Biochemist: The target is a 2'-5' RNA ligase family protein from Halobacillus.

Target sequence: MSRTVGVATLLSGEEKLEVLTYWNMFEIDFNSTGVQSFDSPNFGYQGGTCEDAASLKKDLEQLWAAHPSFEVNVDGFGYFEEPSPVVYLKIEKNERLAALHKDVHQLLEQHCENLFALYAPDQWVPHITLAMGDISPEDIQIFKKEYHNHAPAFTQKVDHLALVEFKKDGRVELL

Starting binder sequence: SIKRLRKLYSMYNRNRGIYADTQEQLAQALGDGDADATSKAQKKLVLFQAVIDYLAQEIEEEKAS

Here is the predicted structure of the unmutated complex.
């Protein structure tokens, strides 16, 4: 049975707390909860339609075992306008992150069809989503006015890969 | 560690700044008689206070370790 899956790193500790604070603030200020379809703050590498998620998970564990942990810099707000408005935290793409992303993309090409086009190596913008799916351009302008002087900046450890499933009811579950 | 402590203080100070801005938003909303803005500001003050309290506790625990 085919499943839509994704590969991500999950935040933990105080970094997770700061992102969750923004998830709650977007709900309070803008009634925006689309990002809460995820259980936890995260950043994604790639996804697609997979027939054998157990086989993919095993190979993903082996791929990660070959990568030493490293850090990335998260610095400031970013915005996507297309295909729909998104507010996010920017991740600086260093060489280790780019190499990991390329390896994950190649692994998913072996296991999946219909890979996410915007997560291809030449398109990928690494990011931690703060709001999506139900926020307007007008809401974003209000957000910018109120929060531009408080943009988060922190180092984020990359110390694992997680496999998630995008459920038909809209939830995203850790596999 | 000193590195984690710097991170915690950075987050703490940032959230203290948002809290202060939110206090100003509450005062403005009350003065304007804007019930929706008042409710939003009150909810945000609770949220950011909880975050500030958590970070303050983590700072003290990190200093003690």
């Amino acid at each position: 049975m085919s499943r839509t899956v994704g590969v991500a790193t999950l935040l933990s500790g105080e970094e997770k707390l700061e992102v969750l604070t923004y998830w709650n603030m977007f709900e309070i200020d803008f009634n925006s909860t689309g990002v809460q379809s995820f259980d936890s703050p995260n950043f994604g590498y790639q996804g697609g339609t997979c027939e054998d998620a157990a086989s993919l998970k095993k190979d993903l564990e082996q791929l990660w075992a070959a990568h030493p942990s490293f850090e990335v810099n998260v610095d400031g707000f970013g915005y996507f306008e297309e295909p729909s408005p998104v507010v996010y935290l920017k991740i600086e793409k260093n060489e280790r992150l780019a190499a990991l992303h390329k390896d994950v993309h190649q692994l998913l090409e072996q296991h999946c069809e219909n890979l996410f086009a915007l997560y291809a190596p030449d398109q990928w913008v690494p990011h931690i989503t703060l709001a999506m799916g139900d926020i307007s351009p007008e809401d974003i302008q209000i957000f910018k006015k109120e929060y531009h002087n408080h943009a988060p900046a922190f180092t984020q450890k990359v110390d694992h890969l997680a496999l998630v499933e995008f459920k038909k009811d809209g939830r995203v579950e850790l596999l | 560690s000193i590195k984690r402590l710097r991170k915690l203080y950075s987050m703490y100070n940032r959230n203290r700044g948002i809290y202060a801005d939110t206090q100003e938003q509450l005062a403005q909303a009350l003065g304007d008689g804007d019930a929706d803005a008042t409710s939003k500001a009150q909810k945000k003050l609770v949220l950011f206070q909880a975050v500030i309290d958590y970070l303050a506790q983590e700072i003290e625990e990190e200093k003690a370790s």

Structural biologist: All structures and binding effects here are predictions from modelled interfaces, not measurements.

Biochemist: What does M11F+V51Y do?

Structural biologist: This mutant is predicted to bind better and becomes the parent for further edits. On the binder's first helix, Phe11 lies against target Glu14, Glu15 and Phe154, as methionine did. On the second, Val51 touched only target Thr21, whereas Tyr51 also reaches Leu17 and Glu18 and hydrogen-bonds to Glu18 and the target backbone. That longer reach may explain the gain, though the edits aren't separated.

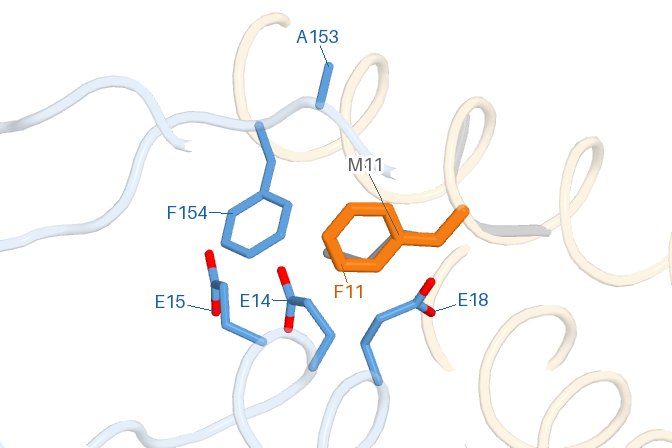
M11F near target Glu14, Glu15 and Phe154, with the old side chain gray, the new one orange and target residues blue. These views use one predicted model apiece and draw its polar contacts as dashes; a bond that most other predictions lack is treated as absent in the text.

Biochemist: And R16Q+F48Y?

Structural biologist: It is a better predicted binder, so both edits carry forward. Binder position 16 makes no lasting contact with either residue. Tyr48 stays against target Thr21 and trades phenylalanine's contact with Met25 for a hydrogen bond to Tyr147. The hydroxyl may help, but so might removing an exposed charge.

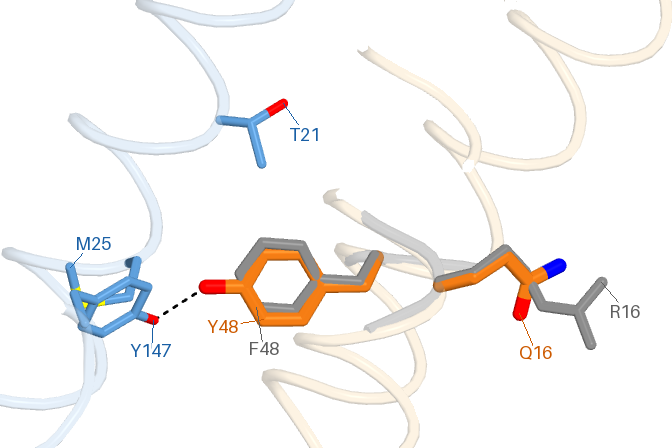
F48Y and R16Q, with target Thr21, Met25 and Tyr147.

Biochemist: How does I18H+K40W fare?

Structural biologist: It is predicted to bind far worse, and the parent stays. Binder Ile18 rested against target Tyr147 and His150, while Lys40 lay along Ile28 and Asp29, hydrogen-bonding to the latter's backbone. The mutant has no reliable docked position, so I can't tell whether the polar histidine or the bulky tryptophan is responsible.

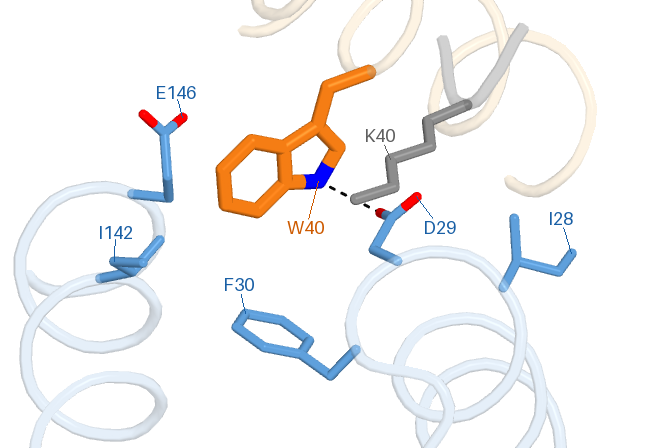
K40W near target Ile28, Asp29 and Glu146.

Biochemist: What about K40W+Y51W?

Structural biologist: Predicted binding is again far worse, with no trustworthy placement on the target. Tryptophan lacks both the charge of binder Lys40 and the hydroxyl of Tyr51, and may be too large for either site. K40W is common to this mutant and the previous one, which makes it a suspect without isolating it.

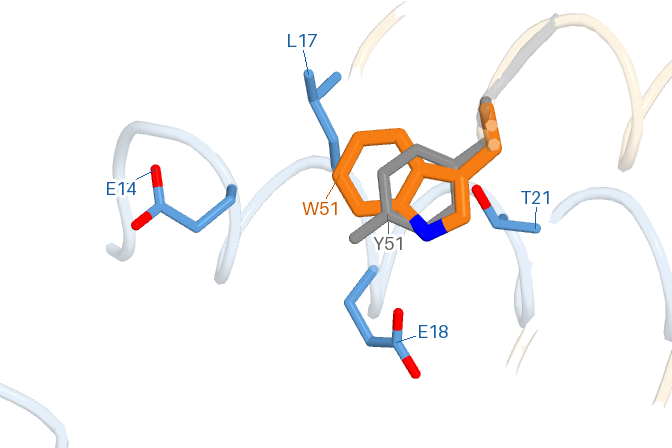
Y51W laid onto the parent's pose, with target Glu14, Leu17, Glu18 and Thr21.

Biochemist: What happens with I18E+Y51L?

Structural biologist: This is a far poorer predicted binder, and its docking is uncertain too. Leucine can't supply the side-chain hydrogen bonds of binder Tyr51, but the starting design docked with valine there. That points tentatively to position 18, where a charge replaces a hydrophobic side chain beside the target's Tyr147 and His150 rings.

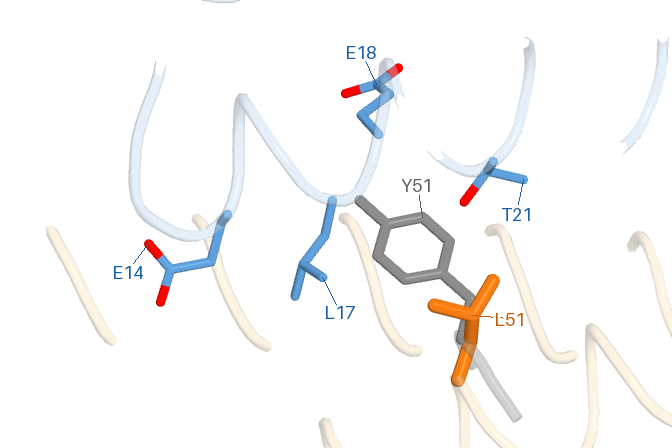
Y51L near target Glu14, Leu17, Glu18 and Thr21.

Biochemist: And A20D+Y48F?

Structural biologist: The mutant is predicted to bind more weakly, so neither edit is kept. Binder Phe48 regains target Met25 but gives up the hydrogen bond to Tyr147. Position 20 has no stable contact before or after, although aspartate is less helix-friendly than alanine and adds negative charge near an acidic target. Either edit could be the cost.

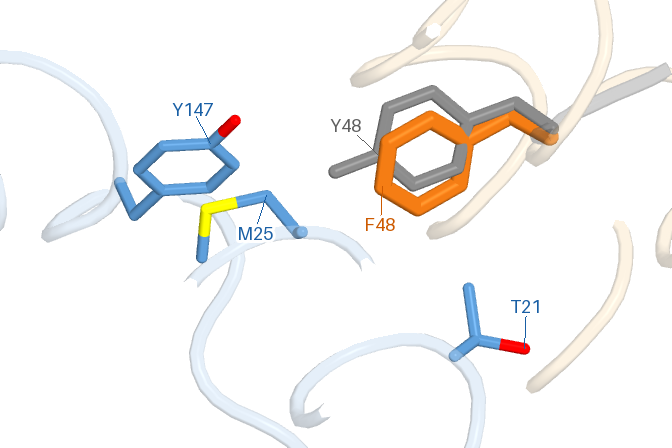
Y48F with target Thr21, Met25 and Tyr147.

Biochemist: What does K3F+K40E give?

Structural biologist: It is predicted to bind far more weakly. Binder Lys3 formed a salt bridge with target Glu71, and phenylalanine finds no lasting partner. Binder Glu40 still touches target Ile28 but puts its negative charge beside Asp29. Binder Lys43 also loses target Ile28. Lost attraction and new repulsion plausibly add up.

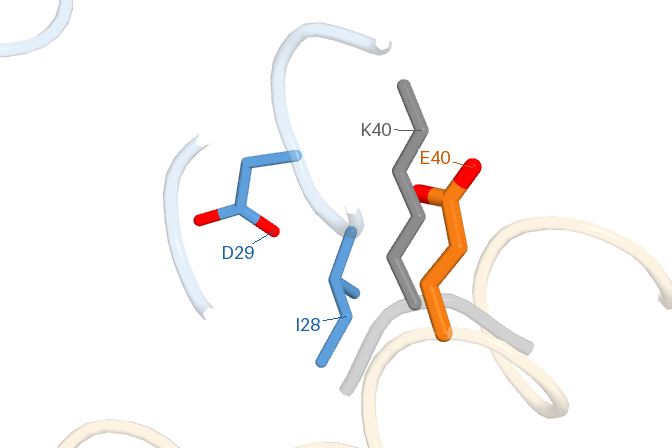
K40E beside target Ile28 and Asp29.

Biochemist: How about L47E+L55F?

Structural biologist: Binding is predicted to be much worse. Binder Leu47 nestled against target Thr21, Asn24 and Met25, whereas glutamate only grazes Asn24 and Ile28. Neighbouring binder Tyr48 loses its hold on target Thr21 and Tyr147. Binder Phe55 does gain contact with target Glu14 and Leu17, so the likelier problem is a charge on a patch suited to hydrophobic packing.

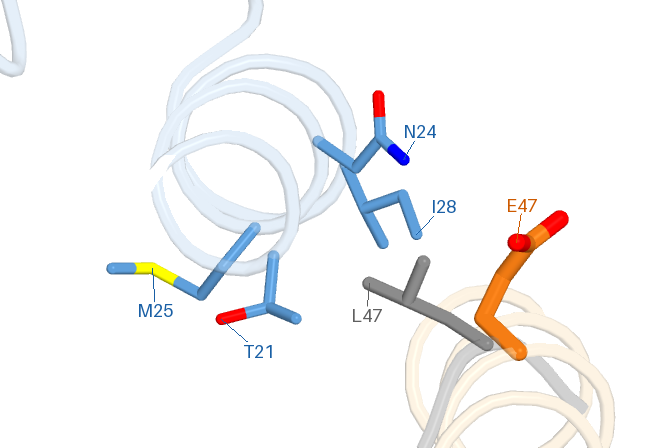
L47E among target Thr21, Asn24, Met25 and Ile28.

Biochemist: What comes of N15W+Y48F?

Structural biologist: It is predicted to bind more tightly and becomes the parent. Binder Asn15 offered only a hydrogen bond to target Glu18. Tryptophan keeps that bond and spreads its ring over Glu18, Thr21 and Tyr22. Binder Phe48 again swaps target Tyr147 for Met25, and Tyr51 loses its hydrogen bonds to Glu18. Since Y48F also appeared in a poorer mutant, Trp15 is the likelier source of the gain.

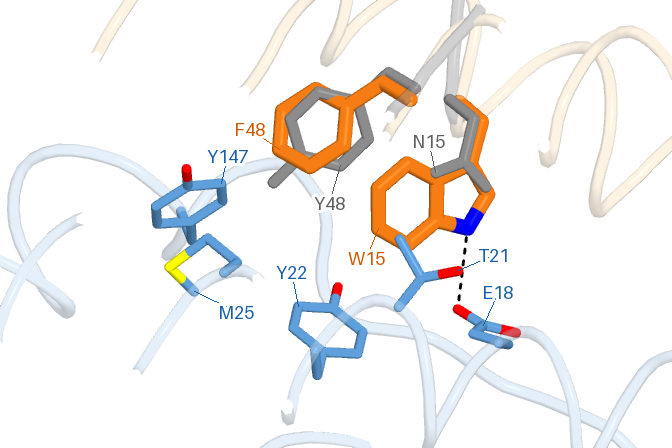
N15W and Y48F, with target Glu18, Thr21, Tyr22, Met25 and Tyr147.

Biochemist: And Q25R+L55I?

Structural biologist: It is predicted to bind about as well as the parent, which stays. Binder Gln25 only brushed target Glu146, while arginine forms a salt bridge and a backbone hydrogen bond with it. Binder Ile55 loses leucine's faint contact with target Glu14, and binder Glu58 now sits near that same acid. The effects may cancel, or an exposed salt bridge may be worth little.

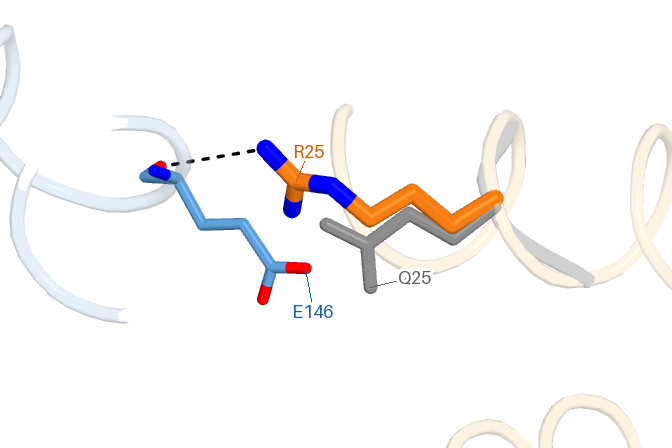
Q25R beside target Glu146.

Biochemist: What does K3E+W15R do?

Structural biologist: That makes a much poorer predicted binder. Binder Glu3 faces target Glu71 with a like charge where lysine had a salt bridge. Binder Arg15 pairs with target Glu18 and still touches Thr21 and Tyr22, but without tryptophan's broad ring. Repulsion and poorer packing could both contribute.

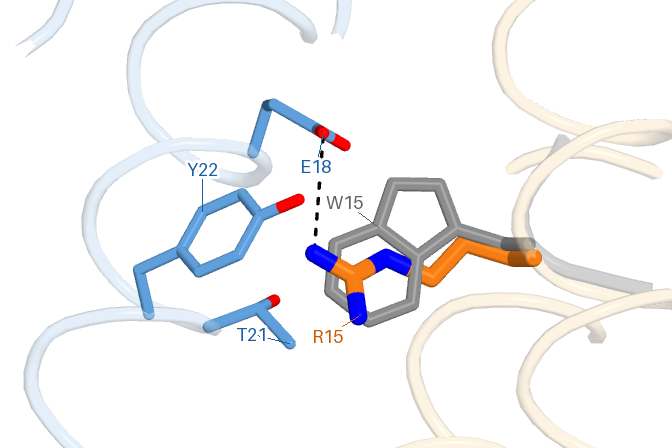
W15R with target Glu18, Thr21 and Tyr22.

Biochemist: How does K7Y+Y51R compare?

Structural biologist: Predicted binding is essentially unchanged, and the parent stands. Binder Tyr7 replaces lysine's salt bridge to target Glu15 with a hydrogen bond and leans on Phe154. Binder Arg51 keeps tyrosine's packing on target Leu17 and Glu18, adding salt bridges to Glu14 and Glu18. Meanwhile binder Lys3 and Arg4 lose their salt bridges, so gains and losses may balance.

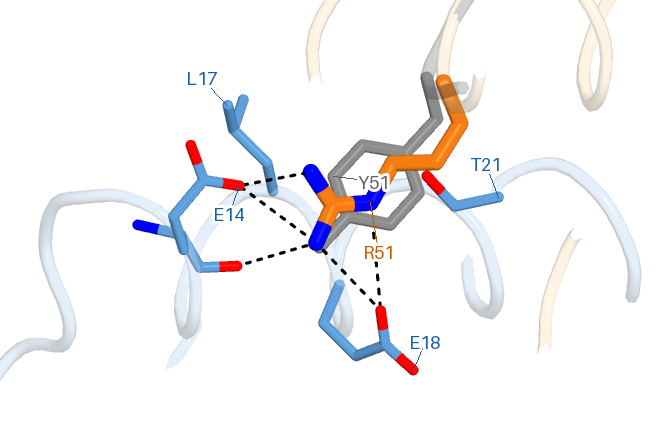
Y51R among target Glu14, Leu17, Glu18 and Thr21.

Biochemist: And R4Q+S39D?

Structural biologist: It is predicted to bind much the same, so it isn't adopted. Binder Gln4 hydrogen-bonds to target Glu14 in place of arginine's salt bridge, and position 39 has no persistent contact either way. A neutral polar partner seems sufficient at position 4, and an added acid appears tolerable away from the contact surface.

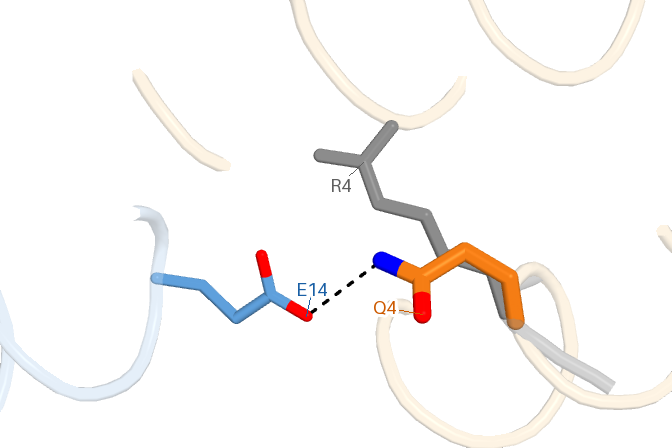
R4Q beside target Glu14.

Biochemist: What about D21S+F48I?

Structural biologist: There is no clear change in predicted binding, and the parent remains. Binder Ser21 loses aspartate's hydrogen bond to target His150. Binder Ile48 keeps target Met25 but no longer reaches Thr21, while binder Trp15 extends to Met25. Neither that hydrogen bond nor a ring at position 48 looks essential.

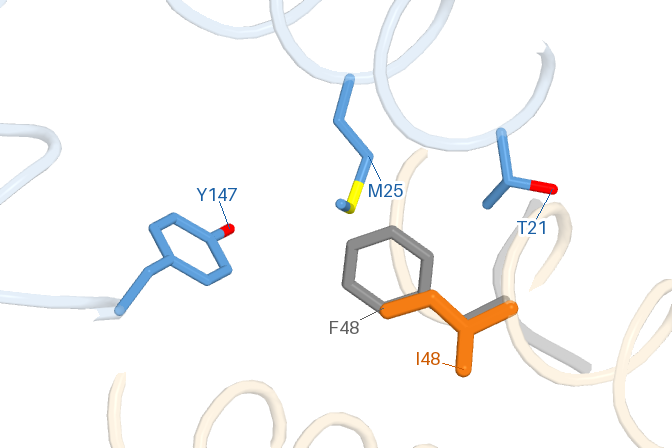
F48I with target Thr21, Met25 and Tyr147.

Biochemist: What happens with W15R+Q42K?

Structural biologist: This mutant is predicted to bind worse. Binder Arg15 forms a salt bridge with target Glu18, but tryptophan's packing on Thr21 and Tyr22 is gone, and binder Phe48 loses target Met25. Position 42 has no regular partner with either residue. Both mutants with Arg15 fall behind, suggesting that covering this patch matters more than pairing a charge.

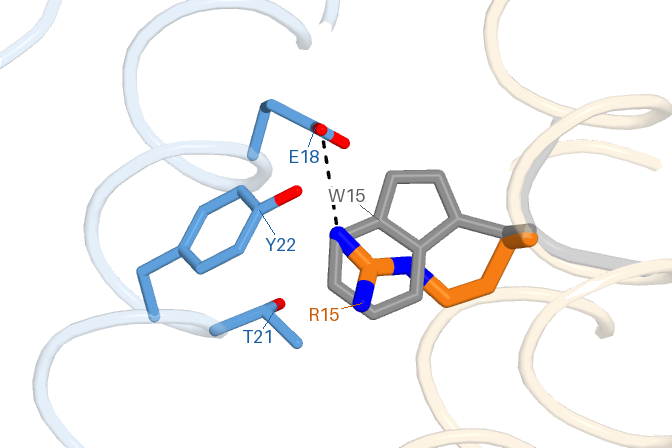
W15R near target Glu18, Thr21 and Tyr22.

Biochemist: And F11M+Q25L?

Structural biologist: It is predicted to bind comparably, so the parent is retained. Binder Met11 touches target Glu14, Glu15 and Phe154 just as phenylalanine does, and binder Leu25 settles against target Glu146, which glutamine hardly reached. Position 11 seems to accept either hydrophobic residue, hinting that the earlier gain from M11F+V51Y owed more to tyrosine.

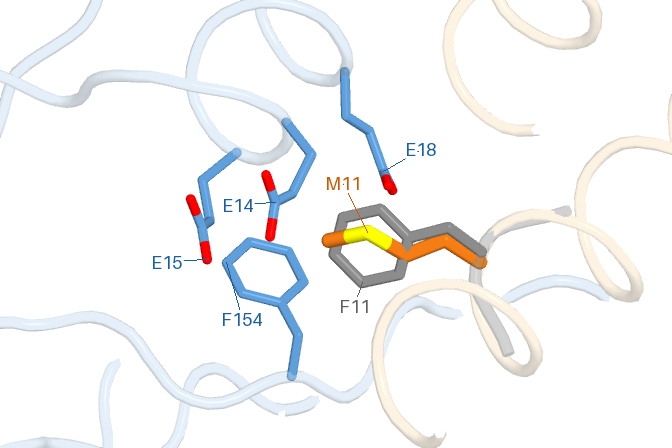
F11M with target Glu14, Glu15 and Phe154.

Biochemist: How does R14K+L55I fare?

Structural biologist: It is predicted to bind more weakly and isn't kept. Binder Lys14 preserves arginine's salt bridge to target Glu18 and its packing on His150 and Pro152, and adds a hydrogen bond to Tyr22. Position 55 remains marginal, and binder Lys7 trades a bond to target Thr155 for a salt bridge to Glu14. The contacts don't explain the drop. L55I appeared earlier in a neutral mutant, which casts some suspicion on R14K.

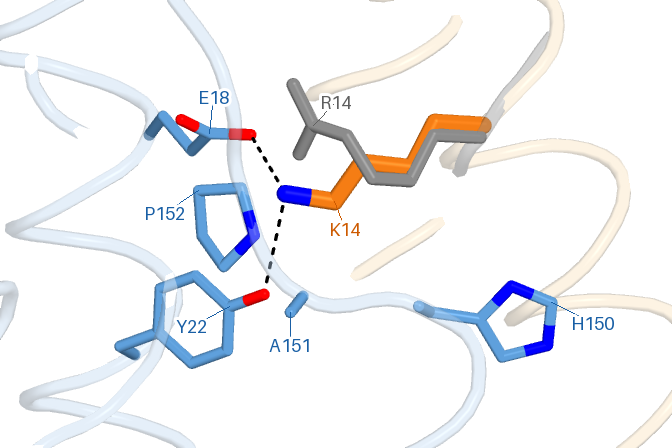
R14K with target Glu18, Tyr22, His150 and Pro152.

Biochemist: Which design comes out best overall?

Structural biologist: The parent carrying M11F+N15W+R16Q+V51Y, with position 48 back at phenylalanine. It is predicted to bind far better than the starting design, with a confidently modelled interface.

Final binder sequence: SIKRLRKLYSFYNRWQGIYADTQEQLAQALGDGDADATSKAQKKLVLFQAYIDYLAQEIEEEKAS

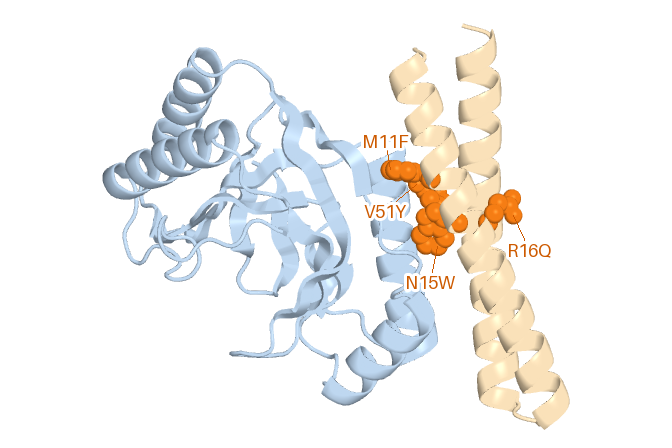
The final complex, with the target pale blue, the binder pale orange and side chains that differ from the start as orange spheres.

Biochemist: So what does this target want from a binder?

Structural biologist: The predictions favor a hydrophobic centre bordered by positive charge, though paired edits leave individual contributions uncertain. The binder's first helix does best with tryptophan at 15 over target Glu18, Thr21 and Tyr22, phenylalanine or methionine at 11 by Phe154, and isoleucine at 18 against Tyr147 and His150. The second suits leucine at 47 and a hydrophobic or aromatic residue at 48, around target Thr21 and Met25. Position 51 appears to want a long side chain with a hydrogen-bonding tip, such as tyrosine or arginine.

Around these, the predictions favor keeping binder Lys3 by target Glu71, Arg14 by Glu18, and Lys40 by Asp29. Binder Lys44 also pairs with target Asp29 and Glu146, though it is never varied. Binder positions 4, 21 and 25 look more forgiving. The changes to avoid are acids at 3, 18, 40 or 47, arginine at 15 and probably tryptophan at 40.